A binder that settles on a β-sheet faces a mixed chemical problem: it must cover nonpolar side chains while accommodating the charges and backbone groups among them, which give up water only at a cost. The target here, a lipocalin-like domain-containing protein from Bradyrhizobium, offers such a surface of strands and adjoining loops. All structures and binding effects below are computed, and none is measured.

The target sequence is: MAFPVNADPAVAEEAGQWFGRAVLVTLSNKSVKLENRADHTVSVTEYDGAVFNADGKPFLDKARYQVVDLTDAGTSSGGYKTFTEADGSKVFAKYVLKDAKLPELRGTFEFIGGTGKYAGITGRGDYHVVLISDTALWDELRGEYKIPGTVGRSRPDPAR

The starting design, a helical minibinder of 87 residues, is: GIRLKYPFTKEEKEALKMLMKNRIIDLMKEFLNNDQDLIDELDKIVTKAIKGSKEAVDELRSIAYEVVTDDDTLENVMERIELLDAL

Predicted structure:
């Protein structure tokens, strides 16, 4: 008797490495100056851009790339990334600045969710930003991702 | 200033040009009273500028100086025009 060779999973887990490159421009910057010390500002900066993977692999290649940066000067800097592919599927990340030696910024990011074909995505990585001007930057992203599998493609999105 | 010492790919340059075009138009349109005919003319000028027309870049600078009455917005627009011209 042959072993049961027809027991295929409906959808396998997908995992991989990501080597993204991107360009971003600022859309807005809003800062509030606080009087409790010199040069204390709290800022929100919005960016829009696009991803062009260095290795040509499909994960997030050519995705729209949006960033909301949250900076408390002298205390903390970080924010949120949103990637949107042409089919409307999204990936969300949270990032934290770790080192600033202007014009270069380095930090870490973590995927915190996704929609569509990216439902349930996890992953993390490092980013390296170079400031091109006051209104534009270049970004390099290296990381890993995992997209969970489902049987029969019946897994609904978790309650939100 | 503008920092072009890092090598951009052709795709990255084209994306920067389009992102800057869209942002320049968005920043300027309120100073054109959101008049769609004027916005369309601005779009044509910016499009020529991203394709390399130095005449269009000069015209774009002139329009920005003429219509953008907020100094911080003008500085922002001019920086984007100069980046666009440098790419």
């Amino acid at each position: 008797m042959a072993f049961p060779v027809n027991a295929d999973p409906a959808v396998a887990e997908e995992a991989g490495q990501w080597f993204g490159r991107a360009v971003l421009v600022t859309l807005s910057n809003k800062s509030v100056k606080l009087e409790n010390r010199a040069d204390h500002t709290v800022s929100v900066t919005e960016y829009d851009g696009a991803v062009f993977n260095a290795d040509g692999k499909p994960f997030l290649d050519k995705a729209r790339y949006q960033v909301v940066d949250l900076t408390d000067a002298g205390t903390s800097s970080g924010g949120y990334k949103t990637f949107t592919e042409a089919d409307g599927s999204k990936v969300f990340a949270k990032y934290v600045l770790k080192d600033a030696k202007l014009p270069e910024l380095r930090g870490t990011f973590e995927f915190i969710g996704g929609t569509g074909k990216y439902a349930g995505i996890t992953g993390r990585g490092d980013y390296h930003v170079v400031l091109i001007s006051d209104t534009a930057l270049w970004d390099e992203l290296r990381g890993e991702y995992k997209i969970p599998g489902t049987v029969g493609r019946s897994r609904p999105d978790p309650a939100r | 200033g503008i920092r072009l010492k890092y090598p951009f790919t052709k795709e990255e340059k084209e994306a920067l040009k389009m992102l800057m075009k869209n942002r320049i138009i968005d920043l300027m349109k309120e100073f054109l009273n959101n008049d769609q005919d004027l916005i369309d003319e601005l779009d044509k000028i910016v499009t020529k500028a991203i394709k390399g027309s130095k005449e269009a870049v000069d015209e774009l600078r002139s329009i920005a100086y003429e219509v953008v009455t907020d100094d911080d917005t003008l500085e922002n627009v001019m920086e984007r025009i100069e980046l666009l011209d440098a790419l």

Each round alters the baseline, meaning the best design so far, and substitutions carry forward only if they improve on it.

The first round makes R23N in binder helix 1, and the variant is predicted to perform far worse than the baseline. Arginine lies against target L27 and hydrogen-bonds to its backbone, whereas asparagine, apparently too short, only grazes target T26 and L27. Binder E79 and R80 also lose hydrogen bonds to target S133 and T26, respectively, and E79 comes near the like charge of target D134.

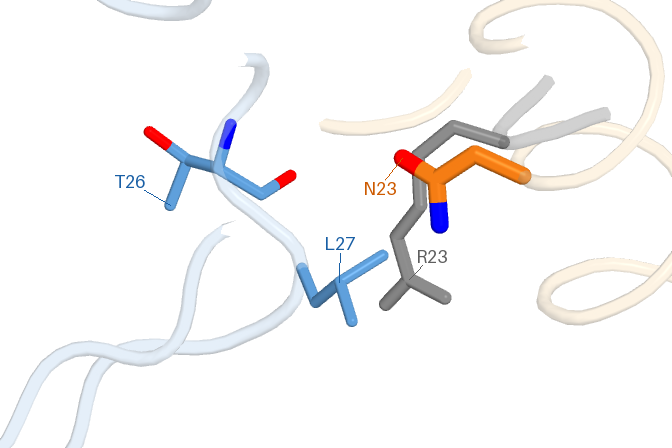
R23N is shown with the old side chain in gray, the new one in orange, and target T26 and L27 in blue. Dashes in these pictures mark polar contacts in a single prediction; the text counts only contacts that most of the models share.

With L19I and R23Q together, one would expect weaker binding than the baseline's. Isoleucine retains the leucine's contacts with target V25, D48 and G49. Glutamine still touches target L27 but bonds to the backbone of T26 instead, and binder R3 loses its hold on target P103 and I132. Neither substitution can be blamed alone.

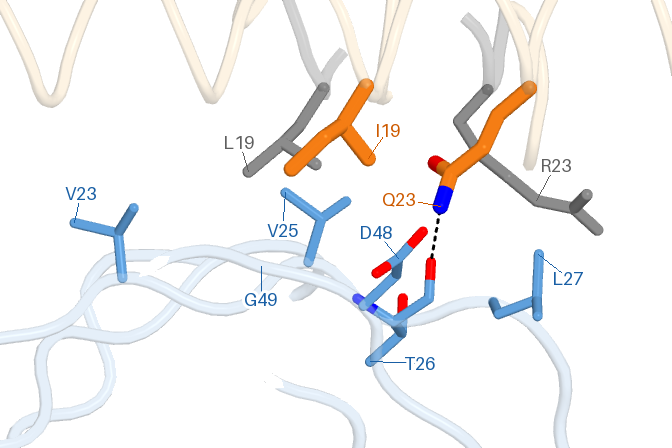
L19I and R23Q are shown with target V23, V25, T26, L27, D48 and G49.

The combination of M20I and R23M is predicted to be a far worse binder. In the baseline, binder M20 rests on target V25 and T135, but the variant cannot be placed reliably, so its contacts are unknown. Methionine cannot reproduce the side-chain hydrogen bond of binder R23, which may contribute.

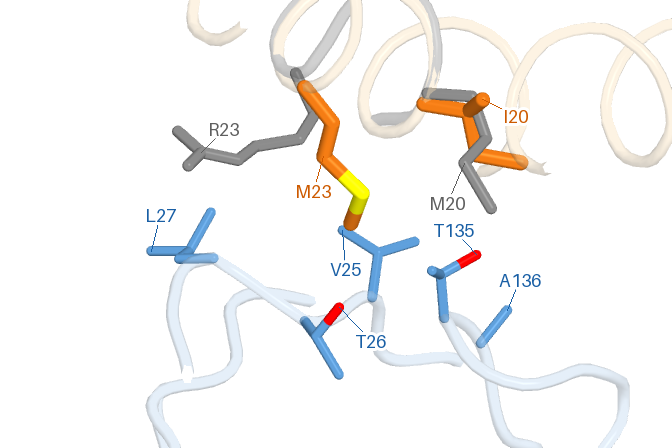
M20I and R23M are laid onto the earlier design's pose, near target V25, T26, L27 and T135.

With E12Q in helix 1, modelled engagement of the target is far worse than the baseline's. The glutamate lies against target V23, and no dependable bound arrangement emerges for the glutamine variant. Since the two side chains are similar in shape, the lost charge may matter, although that contact does not explain it.

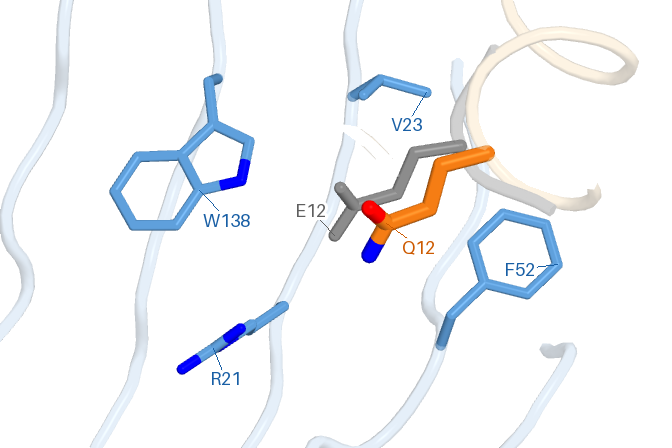
E12Q is laid onto the earlier design's pose, near target R21, V23, F52 and W138.

The A15I variant, also in helix 1, performs far worse than the baseline in the prediction. Alanine sets its methyl group against target F52. A bulky, β-branched isoleucine may not fit there, but the variant's position is too uncertain to confirm a clash.

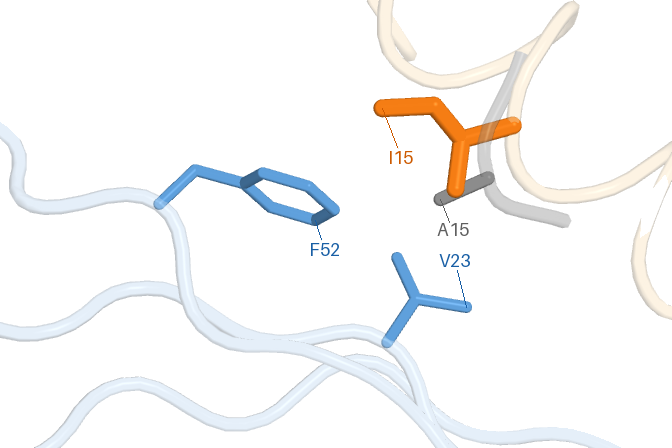
A15I is shown with target V23 and F52.

One would expect R3N, in the binder's N-terminal loop, to bind more tightly than the baseline. Both residues touch target I132 and pair with it through a main-chain hydrogen bond. Asparagine gives up contact with target P103 but adds a hydrogen bond to the backbone of target L131, plausibly securing the loop along that strand. R3N joins the baseline.

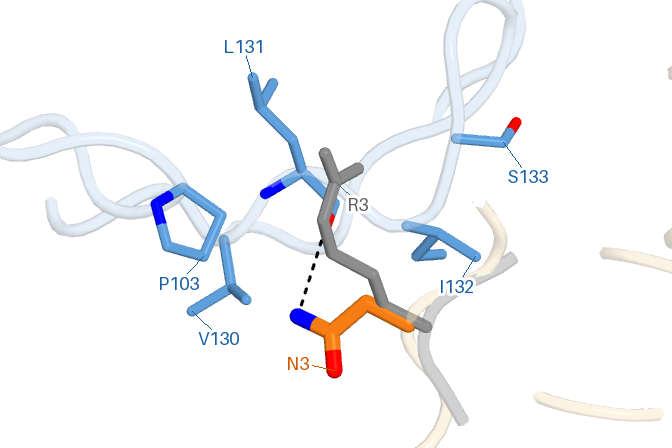
R3N is shown with target P103, V130, L131, I132 and S133.

R80Q, in helix 4, is predicted to make a far worse binder than this new baseline. Arginine hydrogen-bonds to both the backbone and side chain of target T26 while leaning on T135. Glutamine bonds only to T135, and binder M20 slips off target V25. Binder R23 picks up the T26 backbone, apparently without making good the loss.

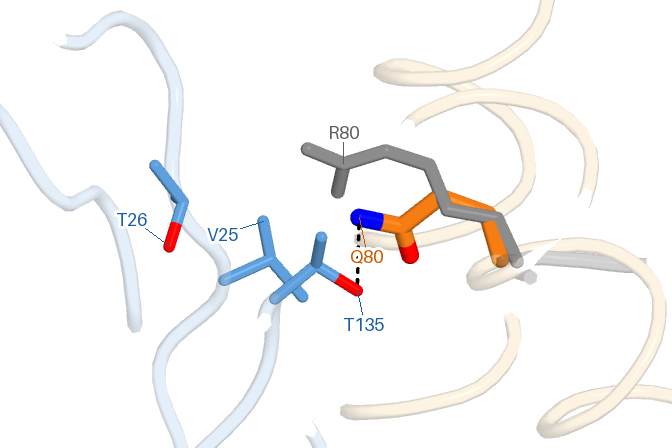
R80Q is shown with target V25, T26 and T135.

With L16W in helix 1, the target is predicted to be engaged less well than by the baseline. Leucine touches target V23; tryptophan also reaches I132 and A136 and hydrogen-bonds to the backbone of target L24. Other contacts form too, but binder N3 and R80 lose hydrogen bonds to target L131 and T26, and binder L83 leaves I132. The large ring may win its contacts by displacing more useful ones.

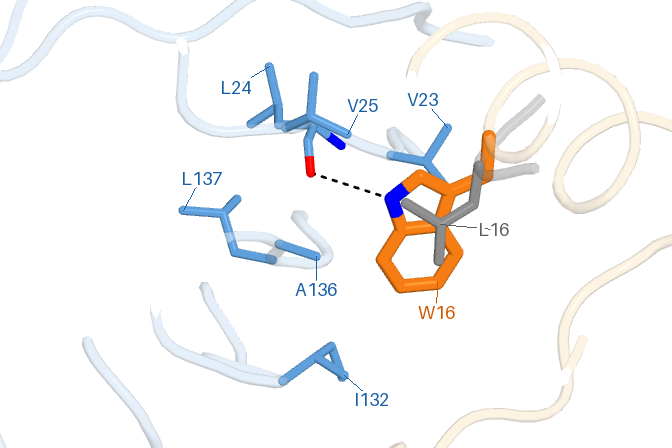
L16W is shown with target V23, L24, I132 and A136.

The N76D variant is computed to perform on par with the baseline. Either residue at this helix 4 position merely brushes target T135, so the added charge probably has little to act on. The baseline keeps N76.

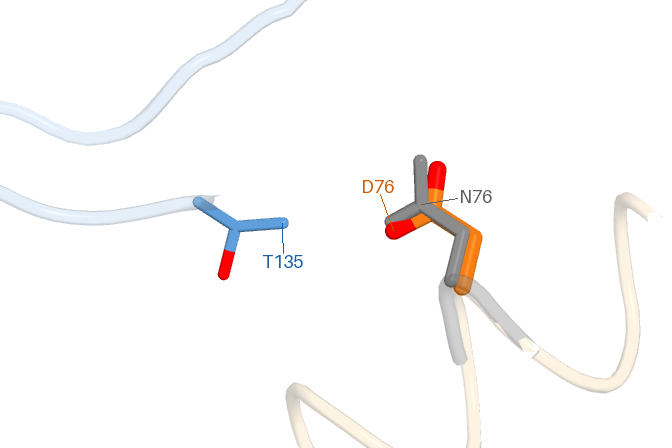
N76D is shown with target T135.

One would expect the R80Y variant to bind more weakly than the baseline. Tyrosine preserves the hydrogen bond to the backbone of target T26 and covers target V25 and T135, but lacks arginine's bond to the T26 side chain. Binder M20 again leaves V25. Keeping part of the T26 interaction may explain why tyrosine costs less than glutamine.

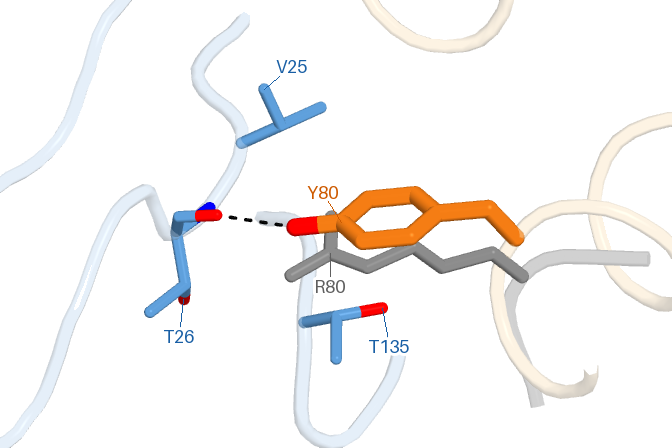
R80Y is shown with target V25, T26 and T135.

L4I with E12W yields a far worse binder, by prediction. Binder L4 only skims target I132, and isoleucine finds no lasting contact. In the current baseline, binder E12 touches target V23 and forms a salt bridge with target R21. Tryptophan trades that bridge for a hydrogen bond to the backbone of target A22 and broad packing over V23, F52, I132 and W138. The bridge from binder E11 to target K62 also disappears. Lost charge pairing is a plausible cause, though the round does not separate the substitutions.

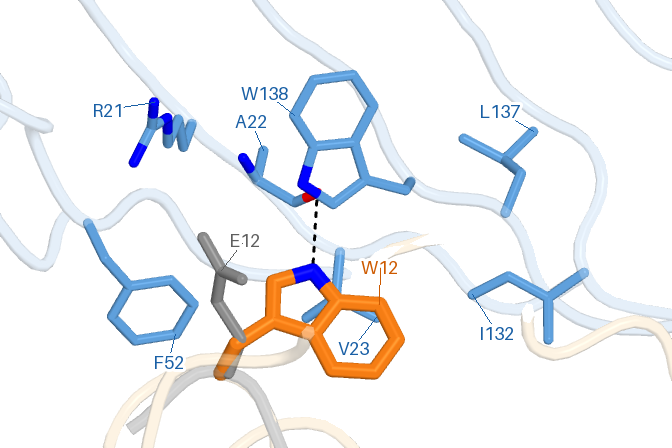
E12W is shown with target R21, A22, V23, F52, I132 and W138.

With R80N in place, modelled engagement is worse than the baseline's. Asparagine scarcely reaches target T135 and makes none of arginine's bonds to T26. As with glutamine, binder R23 takes up the T26 backbone and binder M20 leaves target V25. Arginine's reach again seems important, but the contacts do not explain why asparagine costs less than glutamine.

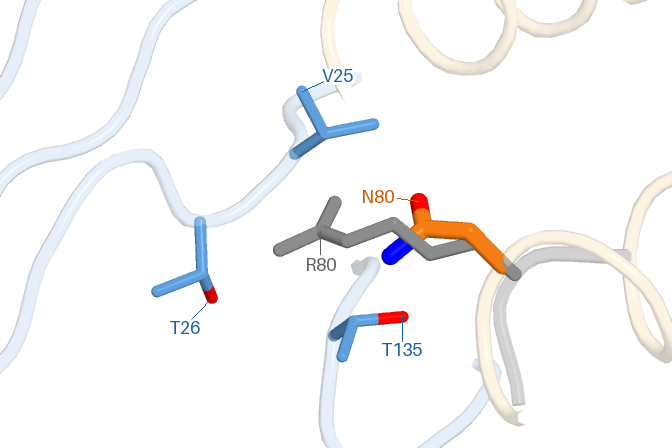
R80N is shown with target V25, T26 and T135.

The F8N variant, altered in the N-terminal loop, is predicted to perform better than the baseline. Phenylalanine covers target V23, I132 and W138, whereas asparagine has only a glancing contact with target R21. However, binder P7 now settles on V23 and I132, and binder E12 leaves V23 and hydrogen-bonds to W138. Removing the ring seems to let its neighbours fit better. F8N is carried forward with R3N.

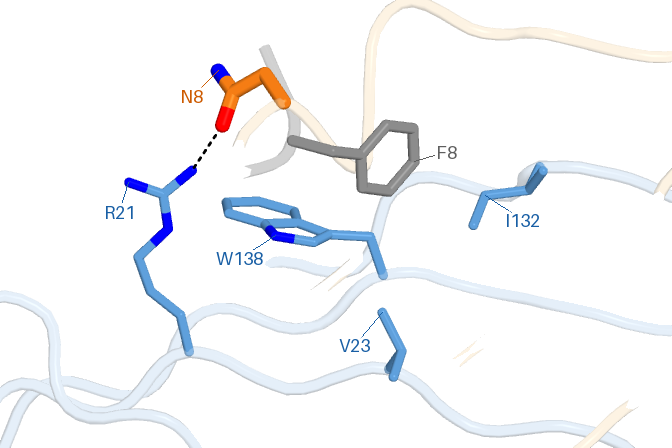
F8N is shown with target R21, V23, I132 and W138.

One would expect M20T with E79K to bind more tightly than the baseline. Threonine retains little of methionine's contact with target V25. Binder E79, by now only lightly touching target D134 and T135, becomes a lysine that lies against D134 and forms a salt bridge with it. Exchanging like charges for opposite ones is an attractive explanation, but neither substitution is tested alone. Both enter the baseline.

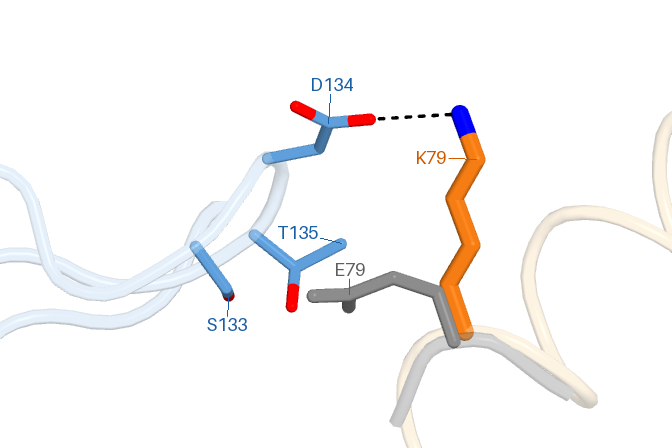
E79K is shown with target S133, D134 and T135.

The pairing of L4G and E12V is predicted to be a far worse binder. Glycine loses the leucine's marginal contact with target I132. Valine touches target W138 but cannot hydrogen-bond to it as glutamate does, and the contact with target F52 is gone. Binder P7 also shifts from target V23 and I132 to W138. The missing carboxylate, a looser loop, or both could be responsible.

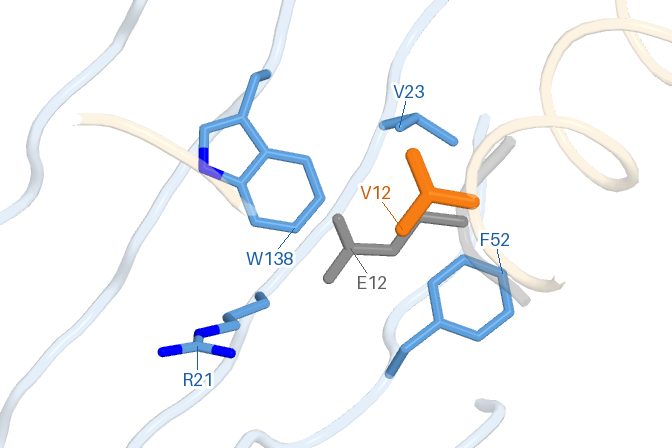
E12V is shown with target R21, V23, F52 and W138.

The best design overall carries R3N, F8N, M20T and E79K. It ranks far above the start in the predictions, and its interface is modelled with confidence.

Its sequence is: GINLKYPNTKEEKEALKMLTKNRIIDLMKEFLNNDQDLIDELDKIVTKAIKGSKEAVDELRSIAYEVVTDDDTLENVMKRIELLDAL

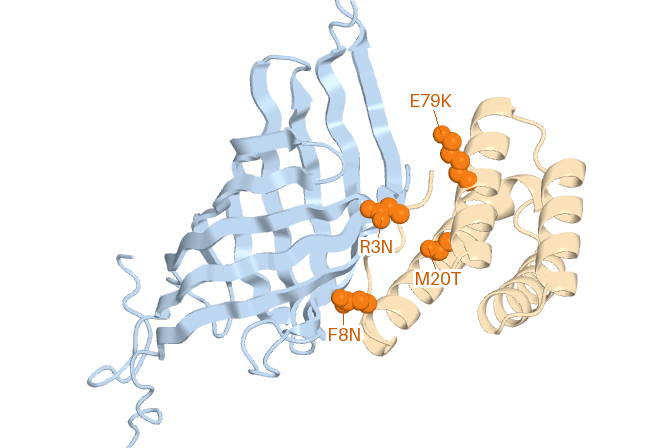
The final complex is shown with the target in pale blue, the binder in pale orange, and side chains that differ from the start as orange spheres.

For this target, the predictions favor modest nonpolar side chains bordered by well-placed polar ones. Binder P7, A15, L16 and L19 cover the patch formed by target V23, V25, F52 and I132, while binder Y6 lies over target V130 and W138. Around them, the preferred binder has asparagine at 3 for the backbone of target L131 and I132, and long arginines at 23 and 80 for target L27 and T26. Glutamates at 11 and 12 meet target K62 and W138, respectively. Asparagine is favored over phenylalanine at 8, and lysine at 79, facing target D134, is favored at least alongside threonine at 20.

The predictions discourage replacing either arginine, removing the carboxylate at 12, or adding bulk at 15 or 16. Extra packing appears to be a poor exchange here when it disturbs the surrounding hydrogen bonds and salt bridges.